# A minibinder against B1L550

The starting design is an 89-residue minibinder that lays a strand and a helix against its target, the protein with UniProt accession B1L550. All structures and binding effects here are computed predictions, not bench measurements.

Target sequence: MRLPEELLERARDIHSEAPSHRIKLDRVGSFGLKVPVEFKGFLLLAEADVWVSLPEGRRGVDLSRQVEAIYELSNPPKDPFSLCREAAISLLEKLNYADSSGVSIRFDAPLQDGESLKYYGVEISSIASDEIINKIRVEILGMTACPCTAELIRAYKSSEIAATHTQRSLGILEVSTKAEHPDPDKLASIIERAMSSPLRTYTKRPDEGGLVIRSLSNARLAEDVVREMIHLFLEEFGHLPEDTHILAAVRSMESVHMHDIYAERSFSLDEIRKEISSH

Starting design: SEFTVEAERNGVRVTITVTRDGEEIRVTVEIEKDGKRIRFLYTFTSPEKLEKILKEILRIIRLFGADPEEVKRLIEEARRLAEEILERL

Binder I38 and F40 on strand 4, with I60, L63 and F64 on helix 1, cover a patch around target I89, S90 and I132. Binder R39 pairs its backbone with that of target D130, while binder L41 and Y42 rest on the target's K178–E180 loop. Binder K33, K49, E56 and R59 form salt bridges with target E93, E180, R85 and E86, respectively.

Each trial is compared with the working design, the best so far.

## Strand 4 and the fold behind it

Trial 1, E24→Q + L41→K, is predicted to bind less tightly than the starting design and is dropped. Beforehand, binder L41 leans on target K178, and binder E24 grazes target H239. The variant has no reliable pose. Repulsion between the new lysine and target K178 is a plausible cause, though the edits are not separated.

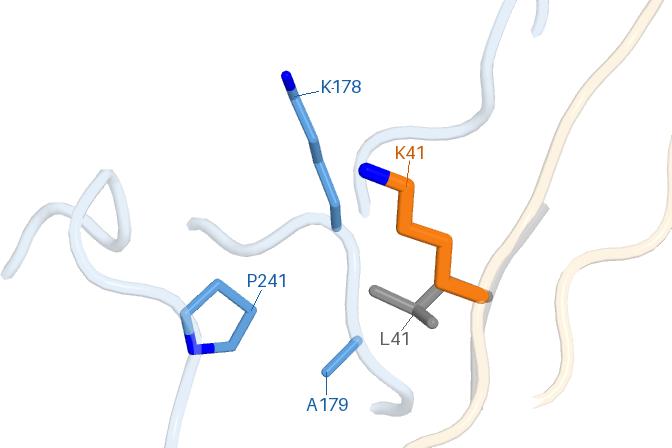
Binder L41→K beside target K178, A179 and P241, with the old side chain gray, the new one orange and target residues blue. In every panel, a dashed line is a polar contact in that particular model; some don't hold up in repeat predictions, and the text doesn't count them.

For trial 2, I38→Y + T43→L, the predicted verdict is a probably impaired binder, and neither edit is kept. Binder Y38 meets target L92, whereas isoleucine lay against target I89 and I132. Binder L43 settles on target A179 and binder E24 gains a hydrogen bond to target H239, but binder Y42 leaves target E180. The bulkier tyrosine at 38 may fit the nonpolar patch poorly.

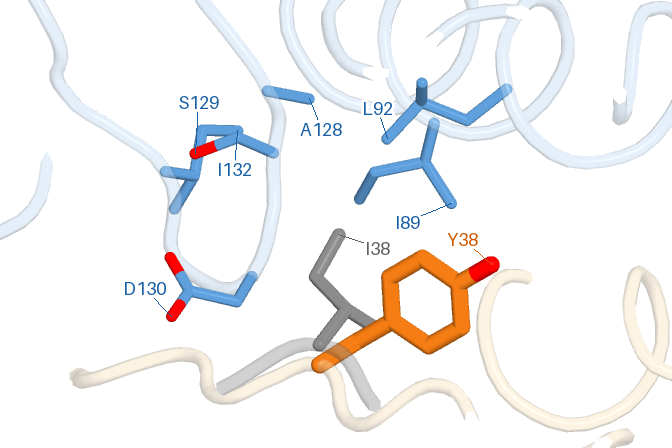
Binder I38→Y with target I89, L92, D130 and I132.

Following A7→F + L58→E in trial 3, predicted binding is greatly enhanced, and both edits enter the working design. Neither binder position, on strand 1 and helix 1 respectively, steadily touches the target before or after, so contacts do not explain the gain. An effect on the binder's own fold is possible.

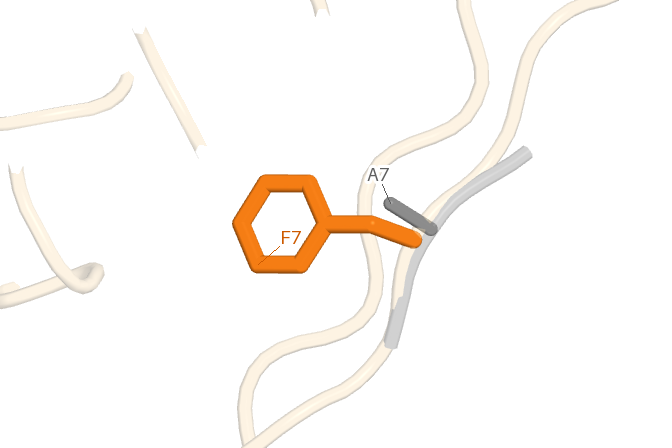
Binder A7→F, with no target residue near enough to draw.

## The nonpolar patch and its supporting scaffold

In trial 4, L63→M, modelled recognition of the target is about the same, so leucine stays. Binder L63 touches target S90, and the longer methionine also reaches target L73 and E86. Salt bridges appear from binder R39 and K49 to target E131 and E180, while binder R59 loses its packing against target E86. The wider footprint brings no clear advantage.

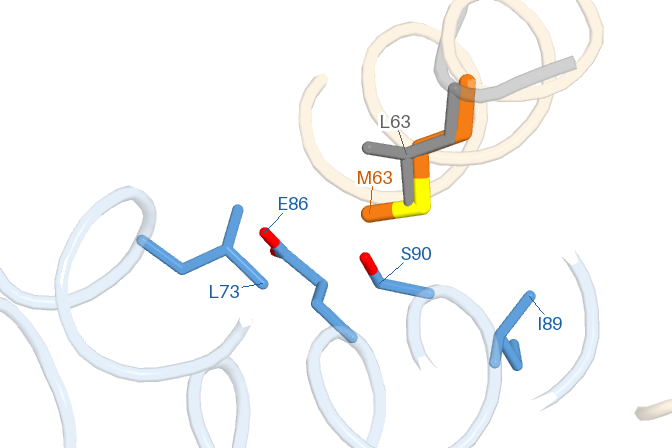
Binder L63→M with target L73, E86, I89 and S90.

Trial 5, F7→A + V14→I + V27→I, is expected to be strongly detrimental to binding and is discarded. These binder positions on strands 1 to 3 have no lasting target contact beforehand, and their new contacts are unknown. Removing a ring while enlarging two valines might disturb internal packing.

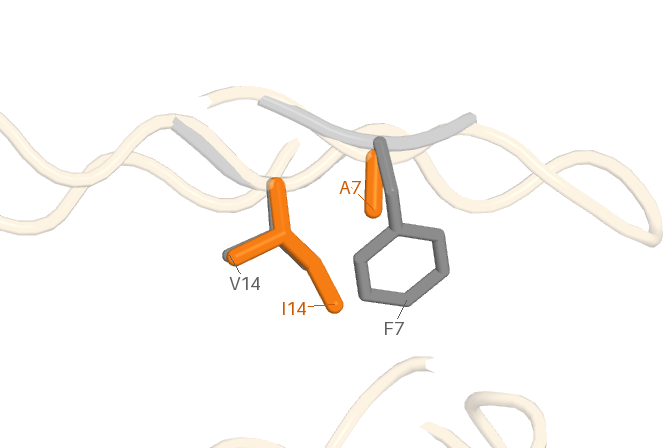
Binder F7→A and V14→I, with the old binder overlaid on the new pose and no target residue in range.

For trial 6, K36→Y + I38→N + F40→R, predicted affinity falls sharply, and the working design stands. Binder K36 ordinarily hydrogen-bonds to the backbone of target N96 and A98, while binder I38 and F40 cover target I89 and I132. The variant cannot be placed with confidence. Polar and charged side chains probably suit those isoleucines badly, though losing the lysine may also matter.

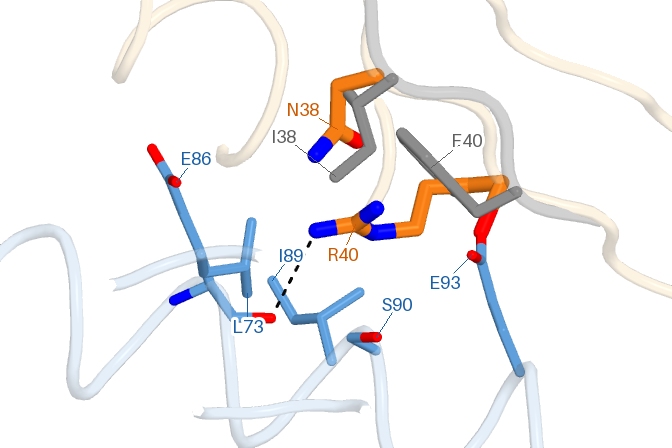
Binder F40→R and I38→N near target L73, E86, I89, S90 and E93, with the old binder overlaid on the new pose.

Trial 7, F7→A + E58→A + R62→A, is predicted to bind slightly less tightly and is set aside. None of these binder positions holds a target contact in either form, although binder R37 loses a salt bridge to target D130. So mild a loss suggests that F7 alone explains neither the large gain in trial 3 nor the large drop in trial 5.

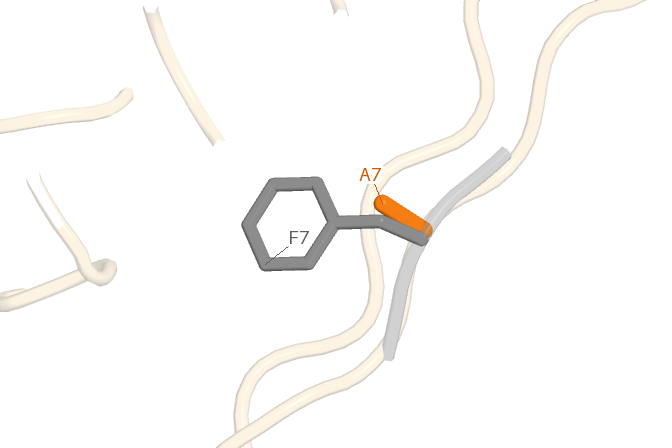
Binder F7→A, with no target residue close enough to show.

For trial 8, F7→A + K49→E + I53→A, the computed verdict is an impaired binder, so the edits are dropped. These sites lack steady target contacts in both the working design and the variant. Elsewhere, binder R37 and K52 lose salt bridges to target D130 and D79, which suggests an indirect effect on how the binder sits.

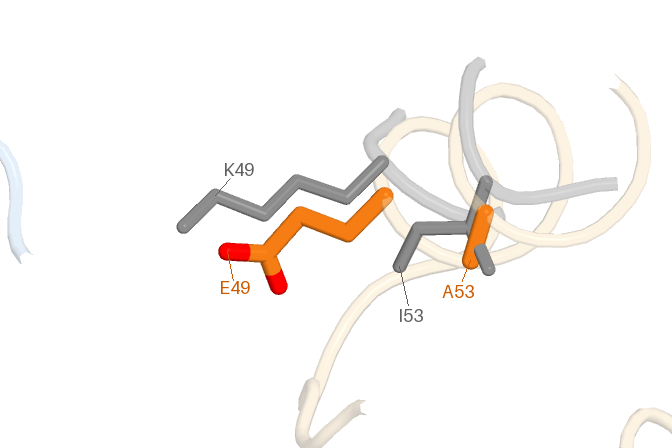
Binder K49→E and I53→A, with no target residue in range.

## The target's loops and helix face

Following T43→V + E70→A in trial 9, predicted binding is enhanced, and both edits are carried forward. Binder V43 keeps threonine's backbone hydrogen bond to target E180 and adds packing against target A179, H239 and P241. Swapping a hydroxyl for a methyl plausibly suits those neighbors, although the edit is not isolated. Binder position 70, on helix 2, stays clear of the target. The gain comes despite lost contacts from binder E24, R37 and K52 to target H239, D130 and D79.

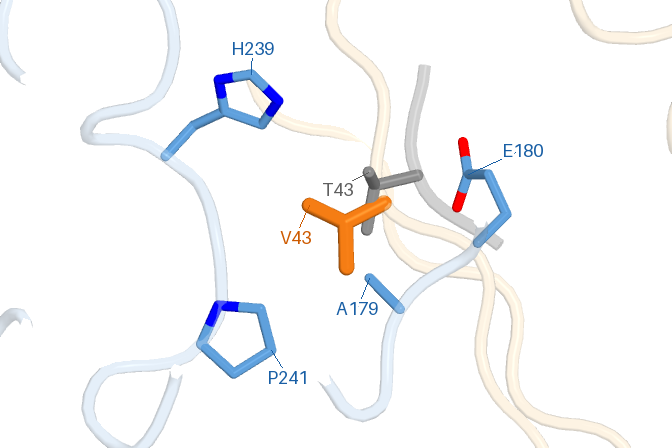
Binder T43→V with target A179, E180, H239 and P241.

In trial 10, K36→R, predicted recognition is essentially unchanged, and lysine stays. Binder R36 preserves the hydrogen bonds to the backbone of target N96 and A98, and both touches target L92 and bonds to its backbone. Binder L41 and E56 lose packing against target A179 and E86, perhaps offsetting those additions.

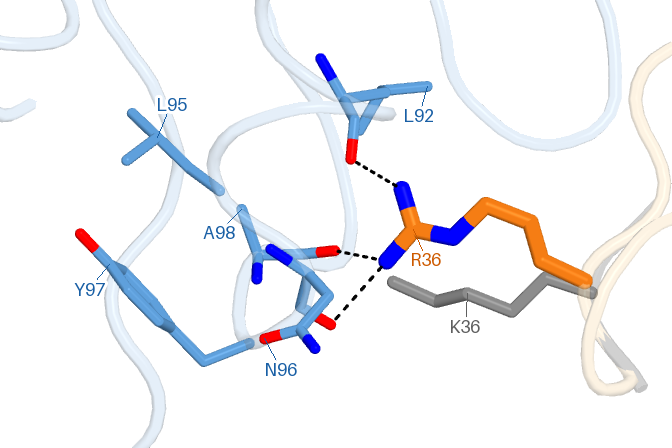
Binder K36→R with target L92, N96 and A98.

Trial 11, K36→R + L41→M + L63→M, is expected to be roughly neutral for binding and is not adopted. Binder R36 again reaches target L92, and binder M63 adds target L73 and E86. Binder M41 keeps target K178 but loses leucine's contact with target A179 and its backbone pairing with target E180. Binder I38 trades target I89 for L92. Gains and losses appear to cancel.

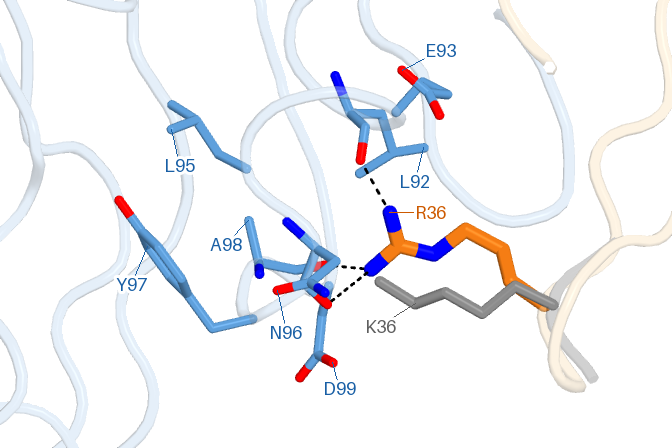
Binder K36→R beside target L92, E93, N96 and A98.

For trial 12, L41→D + Y42→N + E56→N, computed affinity falls steeply, and the edits are discarded. In the working design, binder L41 and Y42 lie along target K178–E180, while binder E56 hydrogen-bonds to target S82 and pairs with the charge of target R85. No dependable pose emerges for the variant. Removing packing bulk from the strand and a charge from the helix may weaken two anchors at once.

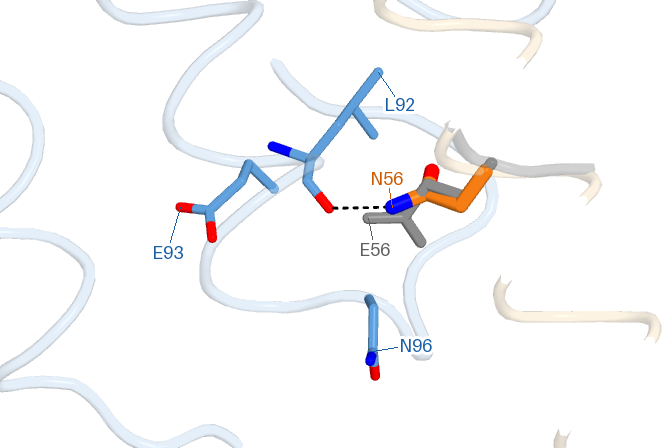
Binder E56→N near target L92, E93 and N96, with the old binder overlaid on the new pose.

Trial 13, K36→R + F44→I + L63→M + A70→E, is predicted to bind slightly more tightly and becomes the working design. Binder R36 adds target L92 to its contacts, and binder M63 spans target L73, E86 and S90. Binder I44 gives up phenylalanine's glancing touch on target E180, and position 70 remains out of contact. Binder E24 and R26 now engage target H239, and binder K49 rests against target E180. Since R36 and M63 were neutral earlier, the small gain may reflect the other edits or the combination.

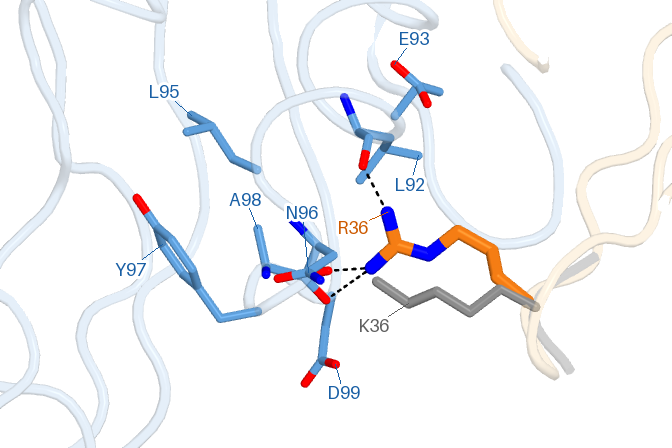
Binder K36→R alongside target L92, L95, N96 and A98.

For trial 14, L41→M, the predicted verdict is an equivalent binder, and leucine is retained. Binder M41 stays on target K178 while exchanging target A179 for P241, and binder R39 gains a backbone hydrogen bond with target I132. This site seems to accept either medium-sized nonpolar side chain.

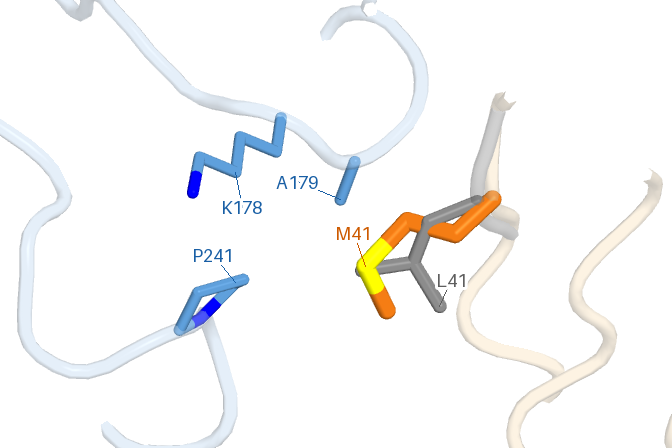
Binder L41→M with target K178, A179 and P241.

Following L41→W + M63→H in trial 15, predicted binding is reduced, and neither edit is kept. Both binder sites retain their partners, with W41 adding target P241 and H63 adding a hydrogen bond to target E86. However, binder R26 and V43 lose hold of target H239. The large indole may displace that edge of the interface, or histidine may pay a cost for burying polar atoms.

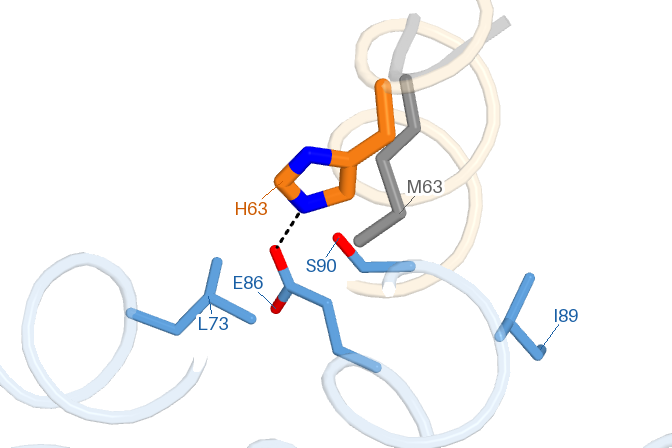
Binder M63→H with target L73, E86, I89 and S90.

## The whole interface

The best design comes from trial 13 and is predicted to bind far better than the start. It carries A7→F + K36→R + T43→V + F44→I + L58→E + L63→M.

Final design: SEFTVEFERNGVRVTITVTRDGEEIRVTVEIEKDGRRIRFLYVITSPEKLEKILKEIERIIRMFGADPEEVKRLIEEARRLAEEILERL

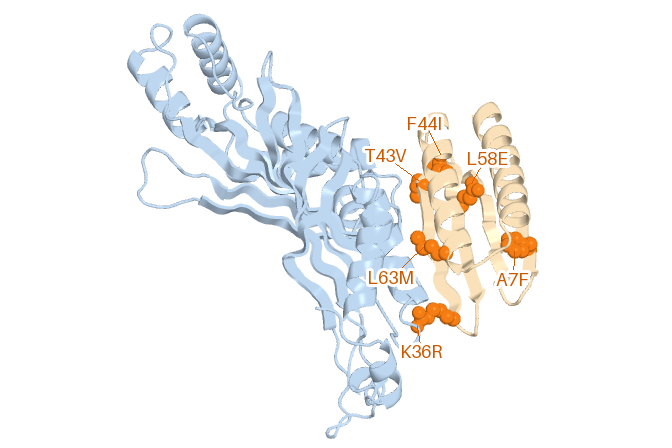
The final complex, with the target pale blue, the binder pale orange and side chains that differ from the start as orange spheres.

The predictions favor nonpolar cover for target I89 and I132, supplied by binder I38 and F40 alongside the unedited I60 and F64. Leucine or methionine serves at binder positions 41 and 63, and valine appears to suit 43. Lysine or arginine at binder 36 donates hydrogen bonds to the target's backbone, while binder K33, K49, E56 and R59 meet opposite charges. Away from the interface, the binder pair F7 and E58 brings the largest predicted gain, for reasons the contacts do not reveal.

The predictions disfavor polar or charged replacements across binder 38 and 40–42, loss of the acid at 56, tryptophan at 41 with histidine at 63, and probably tyrosine at 38. Each of these cautions comes from combined edits, so none is established for a single position.